Designing a minibinder against a Synechococcus cell wall surface anchor protein

The target is a cell wall surface anchor family domain protein from an unclassified Synechococcus, possibly just one domain of it.

Target sequence: MSLVTANNLINTWNLNGGSLDAAFVSTIQGSFADINYLYNLPNLTGLGDEAHILEDTSLAVVSLNTLDGKTSGTINASSINTLTGSTADLNTAYASGGISNLGNEAVTISDTSLAVSVLNTLDGRTSGAINASSINTLSGTAADLNTAYTSGGISNLGNEAVTLTDTSLAASVLNALDGHTSGAINASSINTPCTSPHGRIAIKPRSSCCTGVPTTQASRCP

Starting binder: METVTLTVQGKSMTLHVDNLKEEDGKAIFTVDGIKHIAYYDDDGRIVLEIERNGSIITLTFKQ

In silico complex, binder last:
């Protein structure tokens, strides 16, 4: 079966030397760099609704989200093993209906400060390991922090400063959290007694009323 | 200087090429020293493979 006549051709990279209309293309397969080059050619027209098959095995997630914004066609990301970027950009890509076959990639996040609920959301979106080594500060509830610290899918946690958002918390939960990180725990949101034994926990005193305060000051408690 | 025509949905796209040959039902040629391979897939769609800097971009055309 002879599928092409011997009579004609174009370099699709240089449409000034010929006539190629990308409106007649259904699928583009290649690396992000090569596909992005096509979108930046000044003389190529008709792109914008093609399906894409990415061949990248490692990619910055901002590149994936950029390509998603350039096409109404579906992006097949099945070759990607590793994504890098902010958790916000990663969650955008995982939530996108235009990007298919995500869900098992290793992830390296670039955030240095992060709400832990966002990290836990990302952990639920990939079965791949999340490298959290860039994080210096986590904020959130003790429950969400414990979820992240005990997750088998999140690595390189354990030295972050923590800012709690709880207003009430059992001392045993606070002590367990203290065991998960060598970083300081800011518990200033908590109205419980100022009785941390380790000095790594900052607890905001309640209006002079602390559990275990000697009775000589009992008139200060409402 | 040789030429190749790709016809898709009644539109003809004409290419000017060098080193045109046919092997195994595929057209193989160069444009500005860049290797191209054109053929039909199992569904009868035109496929154009373009070798660029050690990588391949594949365009599959509409039926």

Every structure and binding outcome here is a prediction, with no measured affinity behind it.

We begin with the starting binder as our template, the design to beat. The first mutant carries E22P and L48F, at two binder positions with no steady target contact. The pair is predicted to be tolerated, performing about as well as before. The binder shifts and F48 reaches target W13, while P22 stays out of contact. The added aromatic contact brings no evident gain, and we keep the template.

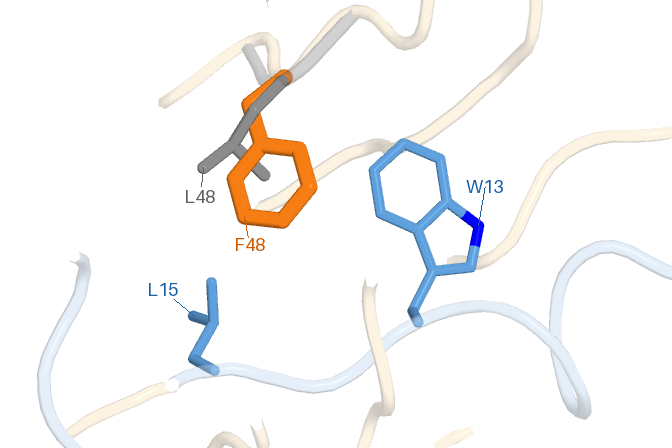
L48F near target W13 and L15, with the old binder laid onto the new pose; old side chains are gray, new ones orange and target residues blue. Each close-up shows one of several predicted models, with close polar atoms joined by dashes; some don't hold up in repeat predictions, and the text doesn't count them.

Next come A38G and S55R. Binder A38 rests against target V4, and S55 hydrogen-bonds to target D34. Predicted affinity falls sharply. No reliable bound arrangement emerges, so we can only guess at the cause: glycine may loosen its strand, or arginine may be too long for the space serine fills.

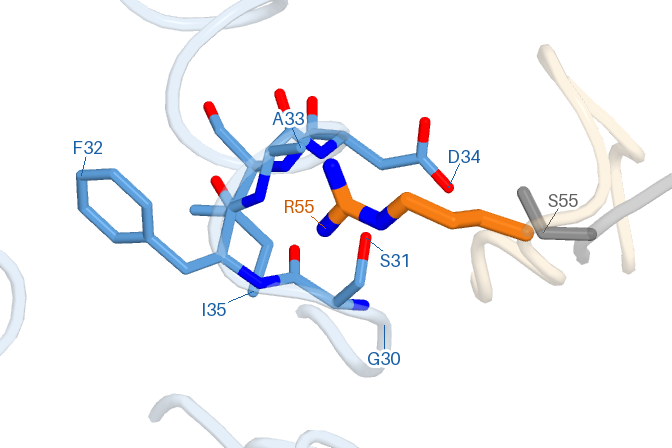
S55R beside target G30 through I35, with the mutant laid onto the template's pose.

Now consider Q9L, R52F and T60I. Binder Q9 grazes target F24, while R52 lies against target W13 and Y37 and forms a salt bridge with D34. T60 pairs its backbone with target S26 and T27. This mutant is predicted to boost binding and becomes the template. In a shifted pose, binder L9 packs against target F24, F52 against target M1 and L9, and I60 against target T27, with the backbone pairing intact. Added nonpolar contact plausibly outweighs the lost salt bridge, though we cannot credit any single replacement.

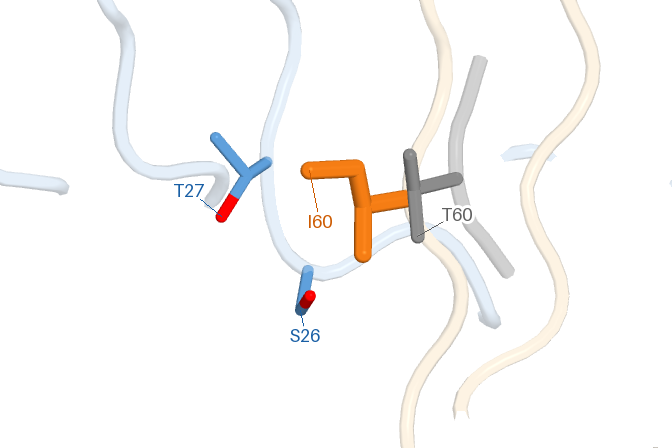
T60I beside target S26 and T27.

The next mutant combines M13Q and G25D. Binder M13 nestles among target L20, D21 and F24, whereas G25 has no lasting contact. It underperforms in silico. Q13 trades that packing for a hydrogen bond to the backbone of target D21, and D25 stays off the interface. A polar amide is probably a poor substitute for methionine beside leucine and phenylalanine, although losing the loop glycine could also matter.

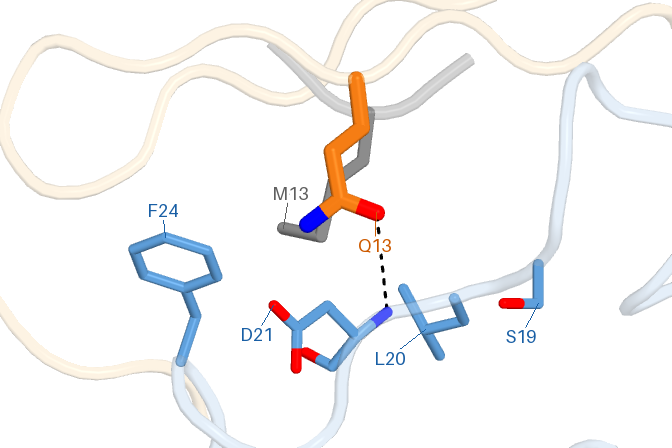
M13Q among target S19, L20, D21 and F24.

M13Q appears again with T14I and H16Y. Alongside the packing of M13, binder T14 pairs backbones with target S19, and H16 touches target G17 and hydrogen-bonds to the backbone of N16. The combination is expected to reduce affinity. The binder moves, Q13 ends up at target N11, and neither I14 nor Y16 holds a contact. This strand seems to have lost its grip, and the template stays.

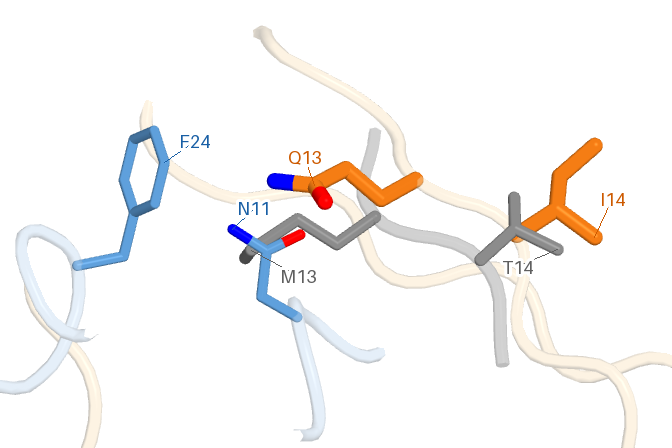
M13Q and T14I with target N11 and F24, the old binder laid onto the new pose.

Now T14I is paired with H36M. Binder T14 has its backbone link to target S19, and H36 only brushes target L9 and W13. Predicted affinity rises, and both replacements enter the template. I14 still hydrogen-bonds to S19 through its backbone, and M36 merely grazes target T12. Elsewhere, binder L15 gains target L20, and D32 and I34 gain target N8, though a contact with L20 and a salt bridge are lost. The benefit may therefore be indirect, coming from how the binder settles.

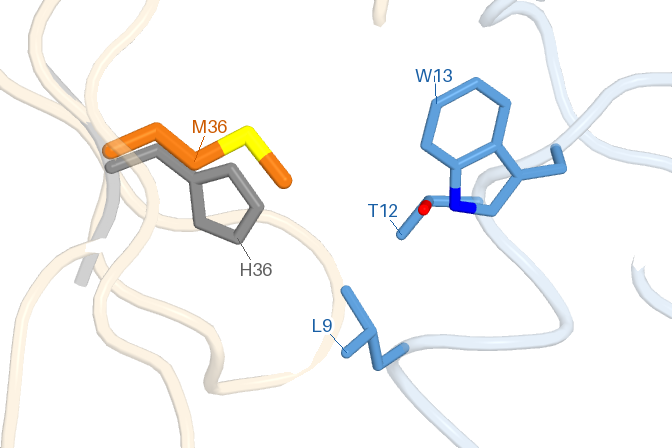
H36M near target L9, T12 and W13.

From here we try D32T, N53Y and I60Q. Binder D32 contacts target N8, N53 hydrogen-bonds to target D34 and the backbone of M1, and I60 leans on target T27. The set is predicted to be damaging. T32 barely reaches target T12 and N16, and Y53 meets target T5 instead of its former partners. Q60 adds hydrogen bonds to target S26 and T27, but these apparently cannot repay the lost packing and loop bonds.

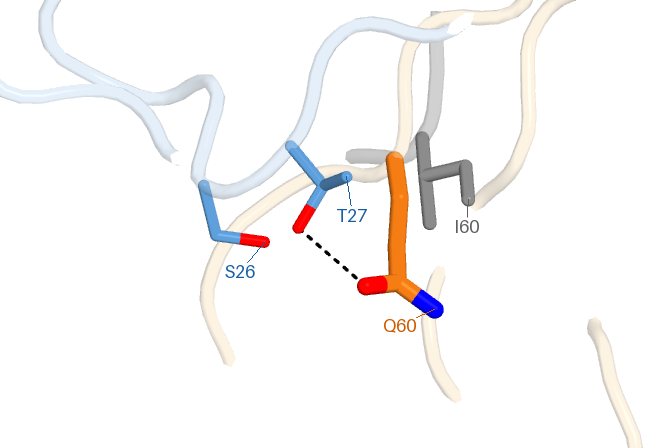
I60Q beside target S26 and T27.

Then we have K11W, F52R and N53Y. Binder K11 lies on target F24, F52 now spans target M1, L9, D34 and Y37, and N53 bonds to target M1 and D34. This mutant is predicted to diminish binding. W11 keeps the F24 contact, and R52 touches Y37 and restores the D34 salt bridge, but Y53 loses its hold and the pose changes. Neither 52 nor 53 now touches target M1, which may be part of the cost.

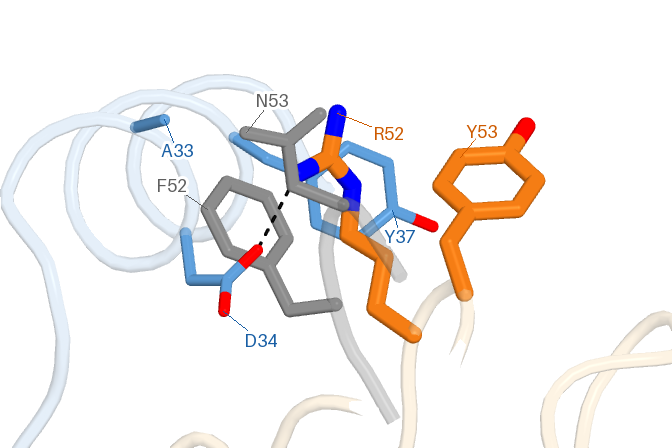
F52R and N53Y near target A33, D34 and Y37, with the old binder laid onto the new pose.

H16E, F52R and I60T follow. Binder H16 has no steady partner in this template, F52 covers the patch from target M1 to Y37, and I60 packs against target T27. Predicted affinity falls. E16 makes no contact, R52 holds only D34 and Y37, and T60 keeps just its backbone bonds. The binder also shifts, pulling M13 off target S19 and L20. Giving up nonpolar contact in several places is a likely explanation.

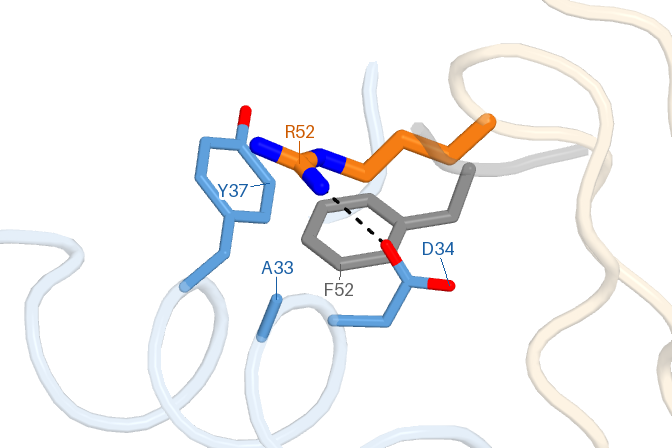
F52R near target A33, D34 and Y37, with the old binder laid onto the new pose.

Take F52R and I60T again, at those same two contacts, now with M13F. Binder M13 touches target S19, L20, D21 and F24. This mutant underperforms badly in silico. Positions 52 and 60 behave as before, while F13 retains only F24, and neighboring I14 and L15 let go of target S19 and L20. The steeper drop suggests that a rigid ring cannot follow this loop as flexible methionine does.

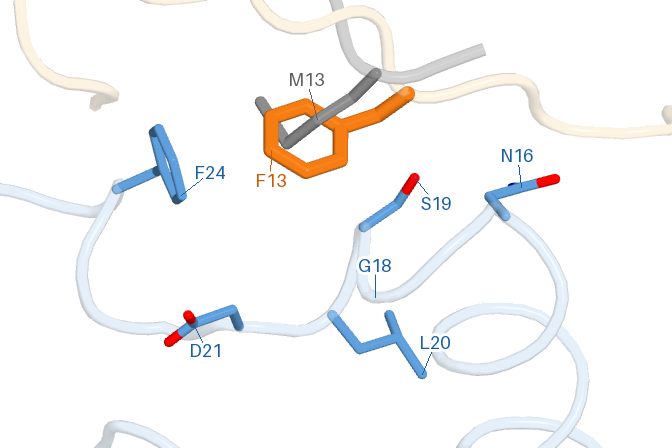
M13F with target N16, G18, S19, L20, D21 and F24.

We turn to L48Y and K62R. Binder L48 now touches target L20, and K62 runs along target A23 through S26, hydrogen-bonding to the backbone. The pair is expected to reduce affinity greatly. R62 gains contacts, including a salt bridge to target D49, but Y48 has no steady partner, and in the altered pose binder M13 leaves target S19, L20 and D21. Losing the packing around L20 probably outweighs the new charge pair.

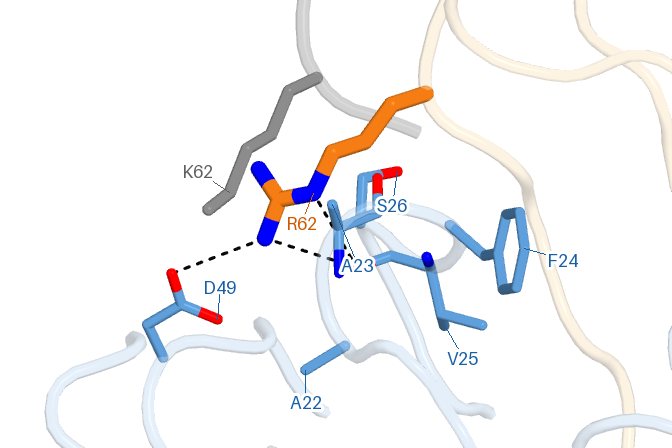
K62R beside target A22 through S26 and D49.

The next mutant joins M13F and F52R with T58V. Binder M13 covers the target's S19 to F24 stretch, F52 the M1 to Y37 patch, and T58 pairs backbones with target Q29. The result is predicted to be severely damaging. V58 keeps its pairing and adds packing on Q29, yet the binder shifts, F13 holds only F24, and R52 misses target M1 and L9. The two shared replacements likely impose the same cost as before.

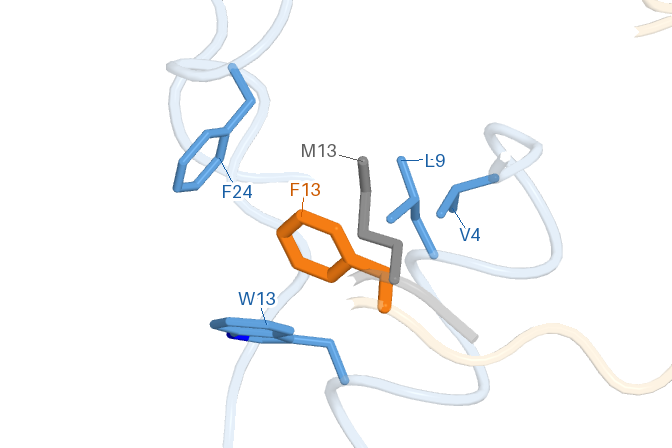
M13F with target V4, L9, W13 and F24, the old binder laid onto the new pose.

Now look at I14V, F52N and L59I. Binder I14 bonds to target S19, F52 fills its patch by target Y37, and L59 sits against target W13, V25 and I28. Predicted affinity drops steeply. The pose moves, V14 loses contact, N52 reaches only D34 and Y37, and I59 keeps only V25. Isoleucine branches closer to the backbone than leucine and may fit poorly, but all three positions lose contacts.

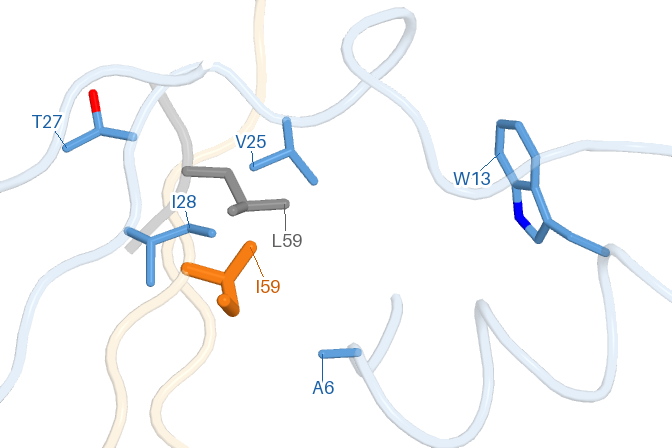
L59I among target A6, W13, V25, T27 and I28.

F52L, I57F and I60Y come next. Binder F52 touches target M1, L9, D34 and Y37, I57 touches target D34 and L38, and I60 target T27. They are predicted to diminish binding substantially. F57 adds target I28 and I35, and Y60 adds packing and a hydrogen bond with target Q29, while L52 keeps only M1. The contacts do not fully explain so large a loss; leucine may cover too little, or the new rings may crowd the interface.

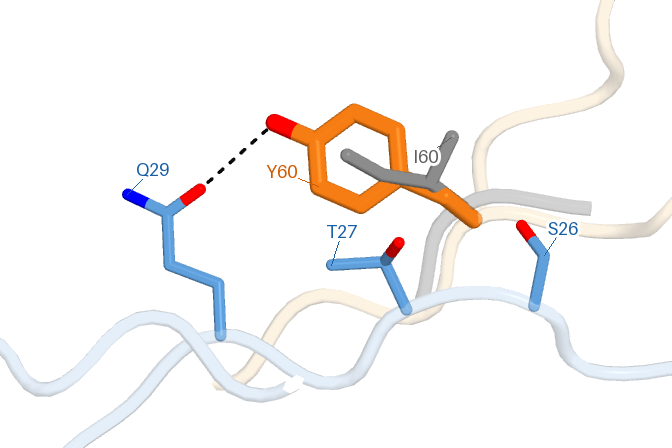
I60Y beside target S26, T27 and Q29.

Consider F52Q with L59M. Binder F52 has the same broad footprint, and L59 rests on target W13, V25 and I28. The mutant underperforms in silico. Q52 touches only target I10, while M59 keeps V25 but exchanges W13 and I28 for target L20 and L38. Both leave their old partners, suggesting that shape matters along with hydrophobicity.

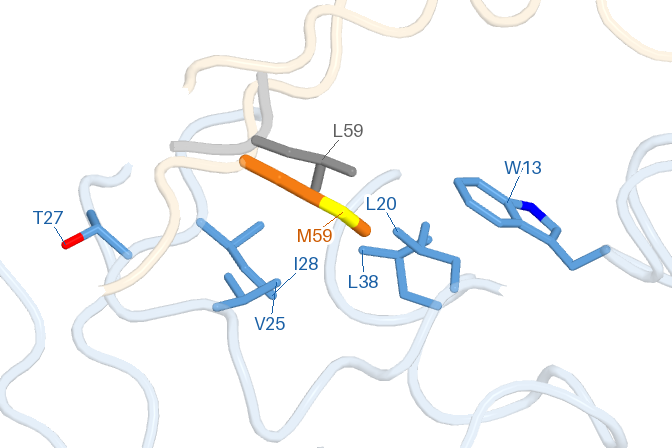
L59M among target W13, L20, V25, T27, I28 and L38.

We also have F52M, I57K and L59F. Binder F52 and I57 flank target D34, with I57 also on target L38, and L59 meets target W13, V25 and I28. Predicted affinity falls drastically. There is no trustworthy pose to inspect, but a charge beside L38 or a bulky ring at 59 could disrupt the packing.

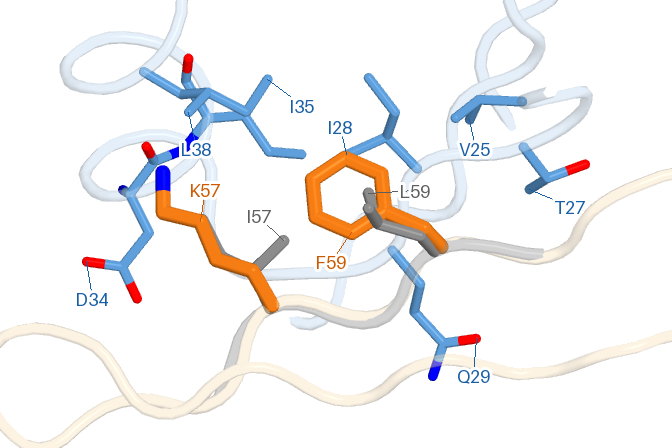
L59F and I57K with target V25, T27, I28, Q29, D34, I35 and L38, the mutant laid onto the template's pose.

The best design is therefore the template carrying Q9L, T14I, H36M, R52F and T60I. It far outperforms the starting binder in silico, with a confidently modelled interface.

Final binder: METVTLTVLGKSMILHVDNLKEEDGKAIFTVDGIKMIAYYDDDGRIVLEIEFNGSIITLIFKQ

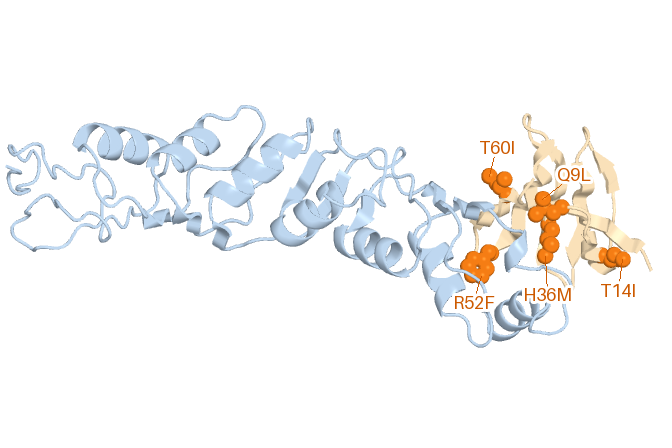
The final complex, with the target pale blue, the binder pale orange and the side chains that differ from the start as orange spheres.

So what does this target want? The predictions favor a binder strand, residues 58 to 62, whose backbone pairs with the target between F24 and Q29, supported by well-fitted nonpolar side chains. They favor leucine at 59 against target W13, V25 and I28, isoleucine at 57 and 60, and phenylalanine at 52 across target M1, L9 and Y37. Around target L20 and F24, they favor flexible methionine at binder 13, backed by L15, L48 and F61. Small polar residues suit binder 53 and 55, beside target D34, and 32, beside target N8.

Because replacements always come in groups, these preferences remain inferences. Still, the predictions argue against trading this packing for a salt bridge or hydrogen bond, against glutamine or phenylalanine at 13, and against assuming that a larger side chain with more contacts makes a better binder.